# Fitting a minibinder to a spore coat protein U domain

The surface covered by the binder was a patchwork of strands, loops and a little helix, with nonpolar and charged side chains close together. It belonged to a spore coat protein U domain-containing protein from Acinetobacter. All structures here were modelled, and every verdict on binding is a prediction drawn from them, not a measurement.

Target sequence: MKKLLLLILSLSAYSIANAGFNILNTPEVISVGRCHMGYCSWSKSISTKIISETSKNVLLEATLLGGTSEFDPEDSRGGDQDIRWDKKPHKLIINCSYTKPSVGSGSQLTILDFSSEDGMPAVYDSDISVYFKYCHSYTDNGDAPKEFGYIN

Starting binder, a 94-residue miniprotein: MLYDEVLDFLEELLDKIGDDDVRLKEARGELGVIFEDKEEAIAVYLEVYAKYKDDVEKVELVFDPRFREDPDDDEVRPRFFVYVDFKAGNRRPR

The two are predicted to dock like this:
């Protein structure tokens, strides 16, 4: 009883110390990417497979379906109607990490850059939205790198 | 009209670059340029930003490392985009 209780407390403390991410493992979560040139991009979660997990990172494989919709900037609804989903889902490898946040497909991960280069605004990377969706369960349109403490 | 002024400016910049792979697209409230070369995209972005940042709604540089040209094709390629979003009063008529 006392030894088992100590084990449970130790595991609970370790789990709390590793709770830096909120991994999306729910299917059918729909989120908008970006809207440009009269179209919006969308993604829908299908499945998440944890490849490895440490105290500092979670490496996962996301299976997701992309989609598009038409967007009229004079329409107050913002293009969330009649999403045309891609025929085939695709897979991404995502490294949830505060030091090396990364997304890739195939054999190589690319480290995401949330900062600007000297003298210019930050470059938007379309993988940034997918990273925050899967690593932090984030589907809003805010400044996620700042909100989650990756940048100031 | 500001839209046409920015369009003319972009056309002049792209003519100087002379890269046949660069594509300029027009929409009612937005201009978009699609690049294969990152350094060309950055150069155009900086020129447009410097000249128009106070007059337009937004100038944006976007990197898509896995752009899908054809939705029926599995092939993806990196692409860079410069977008200019206009304020409501500066959009083309319908």

Each trial edited the best design so far, called the template, and was compared with it.

## The strand pairing and the flanking contacts

Trial 1 combined L61P, F63D and F80T. In the binder's third strand, L61 lay against target V123 and formed a backbone hydrogen bond with Y124, while F63 paired with the backbone of target Y124 and S126. Binder F80 had no consistent contact. The mutations were predicted to compromise affinity severely, and no reliable pose emerged. Proline lacks an amide hydrogen and suits strand pairing poorly, but any of the three edits could have contributed.

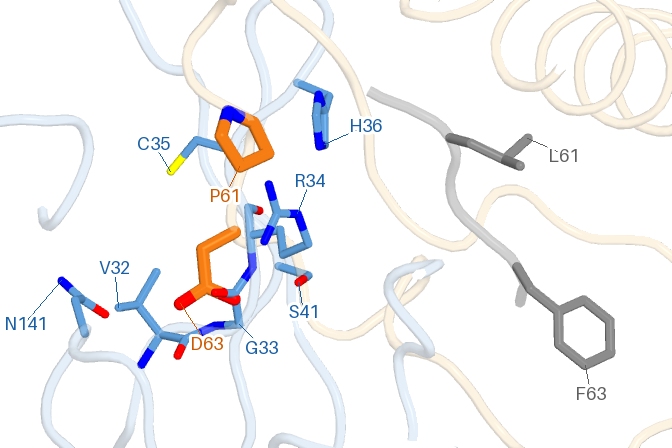
F63D and L61P laid onto the earlier pose near target R34, C35 and H36, with old side chains gray, new ones orange and target residues blue. In every panel, a dashed line is a polar contact in that particular model; some don't hold up in repeat predictions, and the text doesn't count them.

Trial 2 made R94M at the binder's C-terminus, where the arginine formed salt bridges with target D72 and E74. The variant was predicted to underperform the template by a wide margin. It could not be placed with confidence, perhaps because neutral methionine offered nothing to that acidic pair.

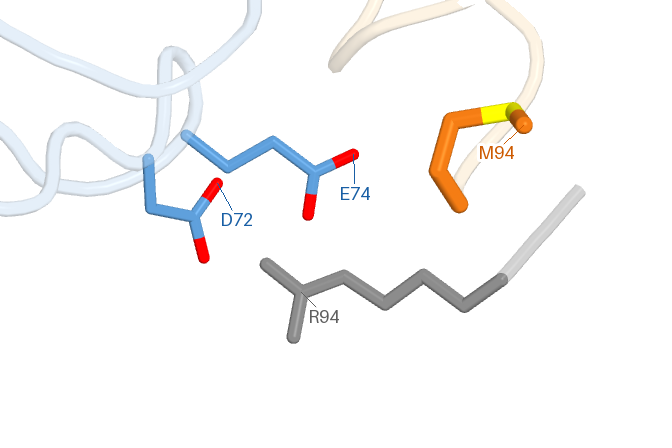
R94M laid onto the earlier pose beside target D72 and E74.

Trial 3 brought together A27F, Y83Q and R91E. Binder A27, in the first strand, touched target M37; Y83, in the fourth, rested on target H36 and M37; and loop residue R91 met target P73. The computed outcome was a less stable complex, with no dependable pose. Added bulk, a lost ring and a reversed charge were all possible causes.

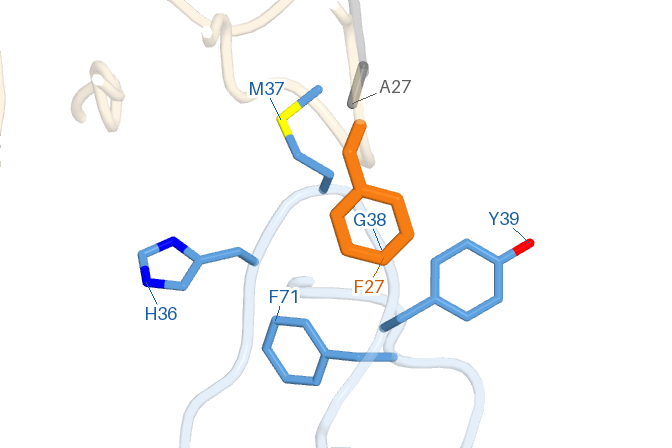
A27F laid onto the earlier pose near target H36, M37 and Y39.

Trial 4 tested F63R alone, at the binder position paired with target Y124 and S126. The mutation was predicted to compromise affinity, and the binding mode became uncertain. Arginine can make the same backbone bonds, so the side chain probably mattered too: a flexible, charged group may support this strand less well than an aromatic ring.

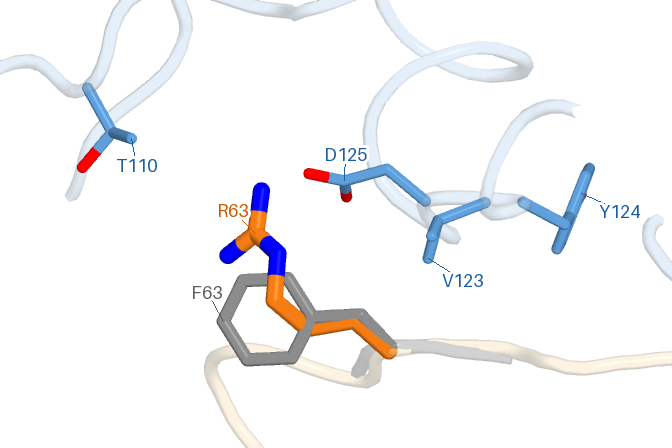
F63R laid onto the earlier pose near target V123, Y124 and D125.

Trial 5 introduced L61F, replacing the binder leucine that met target V123 and paired with Y124. In the model, this binder underperformed the template. No trustworthy pose was found, and the rigid ring may have been too large for the space between the proteins.

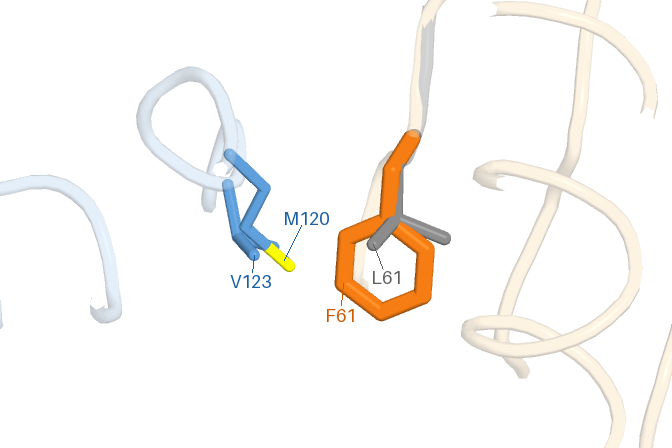
L61F laid onto the earlier pose beside target M120 and V123.

Trial 6 changed the same leucine, against target V123, by L61V. The predicted outcome was a more stable complex, and L61V entered the template. Valine kept both the V123 contact and the backbone bond to Y124, while I42 in the binder's second helix gained contact with target P121. A shorter side chain plausibly let the surfaces settle closer, consistent with the result for phenylalanine.

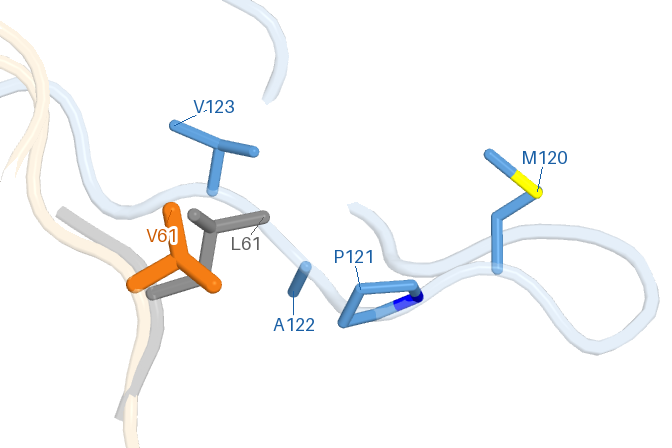
L61V beside target M120, P121, A122 and V123.

## Around target R34, H36 and M37

Trial 7 combined E26K, R28L and Y83R. Binder E26 only grazed target M37, loop residue R28 formed salt bridges with target D72 and E74, and Y83 covered target H36 and M37. The mutations were expected to compromise affinity heavily, and the model gave no reliable pose. Losing the salt bridges or swapping a ring for a charge could each have been costly, but the effects could not be separated.

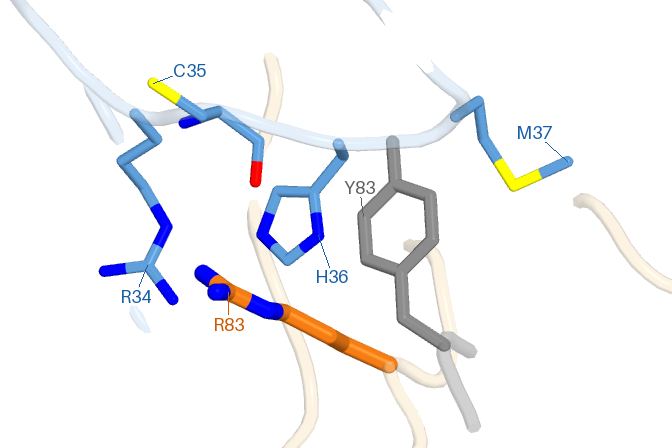
Y83R laid onto the earlier pose near target R34, H36 and M37.

Trial 8 made V62L in the binder's pairing strand, where valine now lay against target R34. The variant was predicted to fall far below the template. Leucine touched target H36 and Y124 instead, and binder E30 lost its hydrogen bond to H36. The longer side chain may have crowded the histidine, and leucine also favors strands less than valine does.

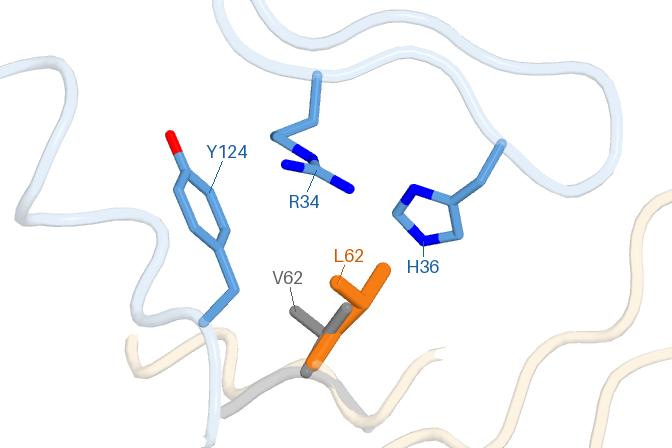
V62L among target R34, H36 and Y124.

Trial 9 joined L31I, V61A and F81V. Binder L31, in the second strand, only brushed target M37; V61 met target V123 and paired with Y124; and F81 had no lasting contact. Together the edits stabilized the modelled complex, and all three were carried forward.

The new residues kept much the same contacts, but their surroundings shifted. Binder R28 gained contact with target M37 and G38 and a salt bridge to E70. Binder E30 left target H36, and binder I42 left target M120. Alanine continued the trend toward a smaller residue at 61, although no single edit could be credited.

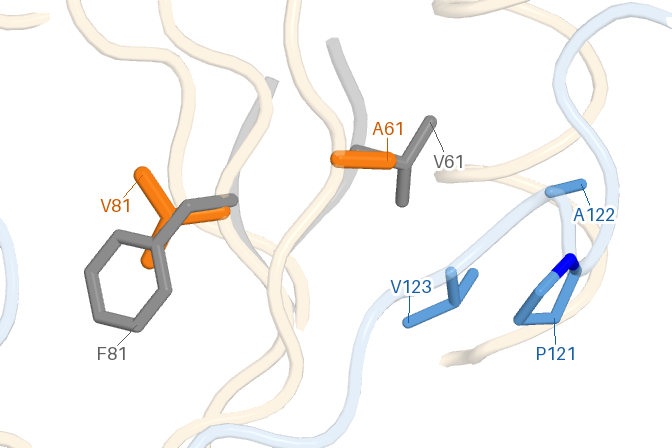
V61A and F81V, with target P121, A122 and V123.

Trial 10 tested E60L. This glutamate in the binder's third strand formed a salt bridge with target R34 and a hydrogen bond with H36. The mutation was predicted to compromise affinity sharply, leaving no credible pose. Leucine could supply neither interaction, which probably explained the loss.

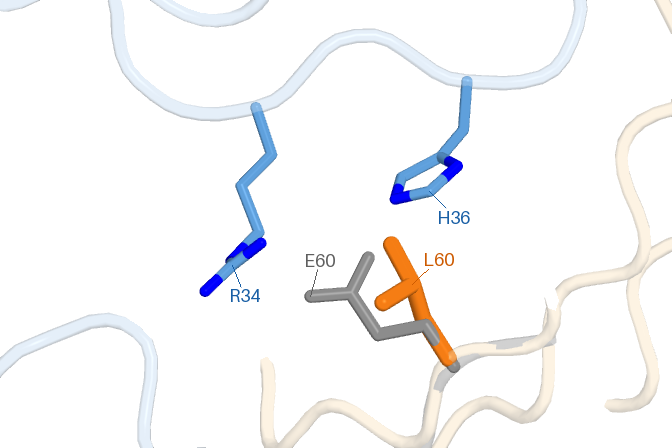
E60L laid onto the earlier pose beside target R34 and H36.

Trial 11 made Y83N alone, replacing the binder ring that rested on target H36 and M37. This binder was computed to underperform the template badly, and its placement was uncertain. A small polar amide probably could not cover the histidine and methionine as tyrosine had.

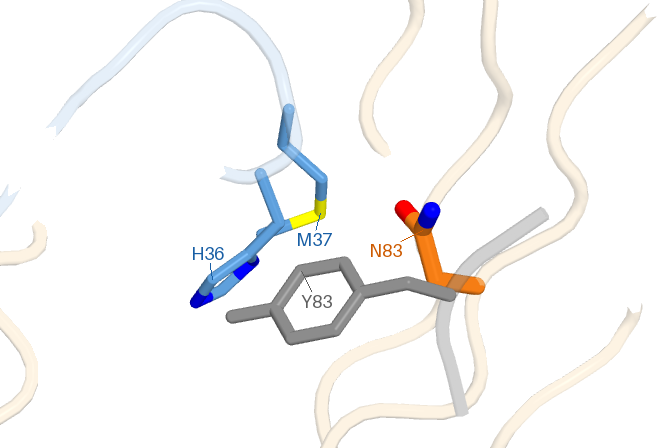
Y83N beside target H36 and M37.

Trial 12 introduced E30Q in the binder's second strand. The glutamate hydrogen-bonded to the backbone of target M37 and lay against M37 and P73. The predicted outcome was a much less stable complex.

Glutamine kept the M37 interactions but not the P73 contact. Binder D64 and V81 gained contact with target H36, while binder E60 lost its bond to H36 and binder R28 left target M37 and P73. The negative charge may have helped organize this region, though the contacts did not explain so large a loss.

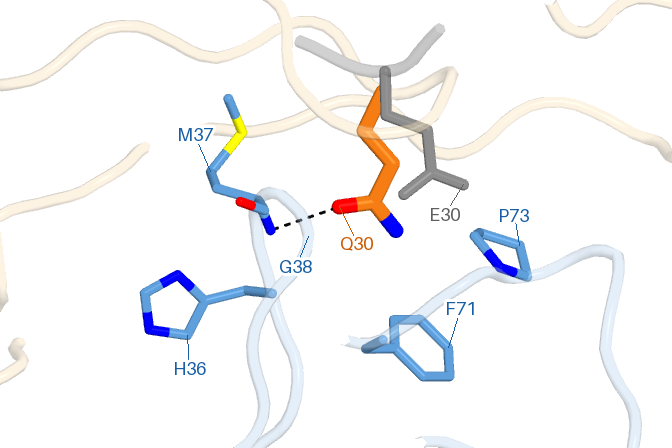
E30Q near target H36, M37, G38 and P73.

Trial 13 returned to the binder glutamate that engaged target R34 and H36, with E60A. The mutation was expected to compromise affinity greatly, and no convincing pose resulted. Since alanine and leucine both fared poorly, the missing carboxylate was a likelier cause than side-chain size.

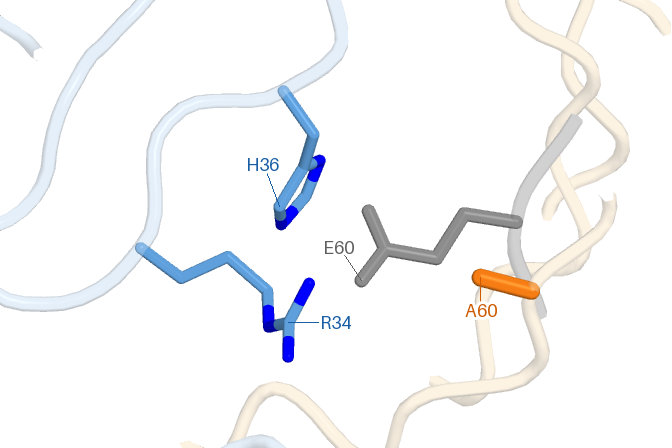
E60A beside target R34 and H36.

## The binder's loops and the edge of the strand

Trial 14 made R28P in a binder loop. The arginine touched target M37, G38 and P73 and formed a salt bridge with E70. The variant was predicted to outperform the template and replaced it.

Proline made no consistent target contact. However, binder E30 regained its packing and hydrogen bond with target H36, and binder D64 gained a bond to target S126. Binder E60 lost its bond to H36, and smaller contacts with target P73 and E74 also went. Proline may have stiffened the loop in a shape that positioned E30 well, outweighing the lost salt bridge.

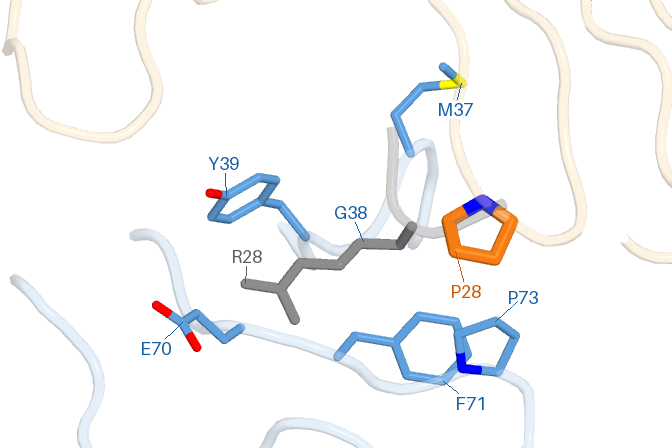
R28P near target M37, G38, E70 and P73.

Trial 15 tested F63W. The binder phenylalanine paired with the backbone of target Y124 and S126 and now also lay against D125. The predicted stability of the complex was essentially unchanged, so the template kept phenylalanine. Tryptophan preserved all these contacts, suggesting that the site had room for a larger ring but gained nothing from it.

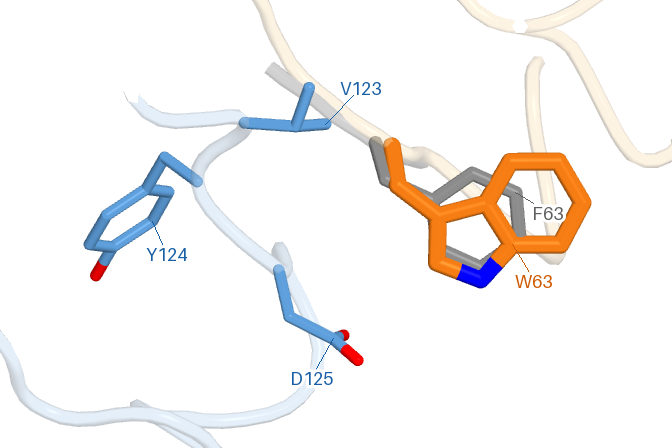
F63W beside target V123, Y124 and D125.

Trial 16 combined I42L, D74Y and Y83W. Binder I42 touched target P121 and V123, and Y83 covered target H36 and M37. Binder loop residue D74 formed a salt bridge with target R84, bonded to the backbone of K87 and sat against the like-charged D86. The mutations were predicted to compromise affinity severely.

The pose shifted, neither L42 nor Y74 held a contact, and binder R68 lost its hydrogen bond to target T68. Binder W83 still covered target H36 and M37 and added a hydrogen bond to H36. The loss of two anchoring side chains was a plausible cause, but no edit was isolated.

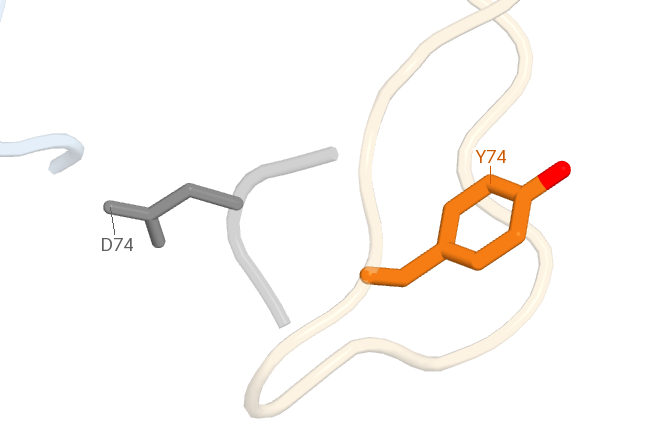
D74Y with the old binder laid onto the new pose, and no target residue near enough to draw.

## The interface as a whole

The best design came from trial 14 and differed from the start by R28P, L31I, L61A and F81V. It was predicted to bind far better than the starting binder, with a confidently modelled interface.

Final binder: MLYDEVLDFLEELLDKIGDDDVRLKEAPGEIGVIFEDKEEAIAVYLEVYAKYKDDVEKVEAVFDPRFREDPDDDEVRPRFVVYVDFKAGNRRPR

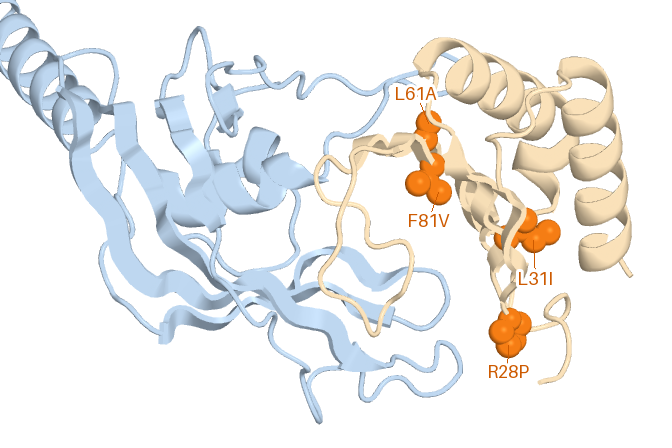
The final complex, with the target pale blue, the binder pale orange and the side chains that differ from the start as orange spheres.

The predictions favored a binder strand paired with the backbone of target Y124 and S126. Along it, they preferred a small nonpolar residue at 61 against target V123, valine over leucine at 62, and an aromatic ring at 63. Binder I42, Y45 and L46 added nonpolar cover over target P121.

Around target R34, H36 and M37, the predictions favored glutamate at binder 60 for the arginine, glutamate at 30 for H36 and the M37 backbone, and tyrosine at 83 over H36 and M37. Proline served better than arginine at 28, despite making no steady contact. Binder R66, R68 and D74 supplied complementary charges to target D86 and R84, but were never tested individually. Binder R94 mattered in the starting design, although its salt bridges were absent from the final model.

The predictions argued against extra bulk at binder 61 or 62, arginine at 63, a small polar residue at 83, and removal of the negative charge at 30 or 60.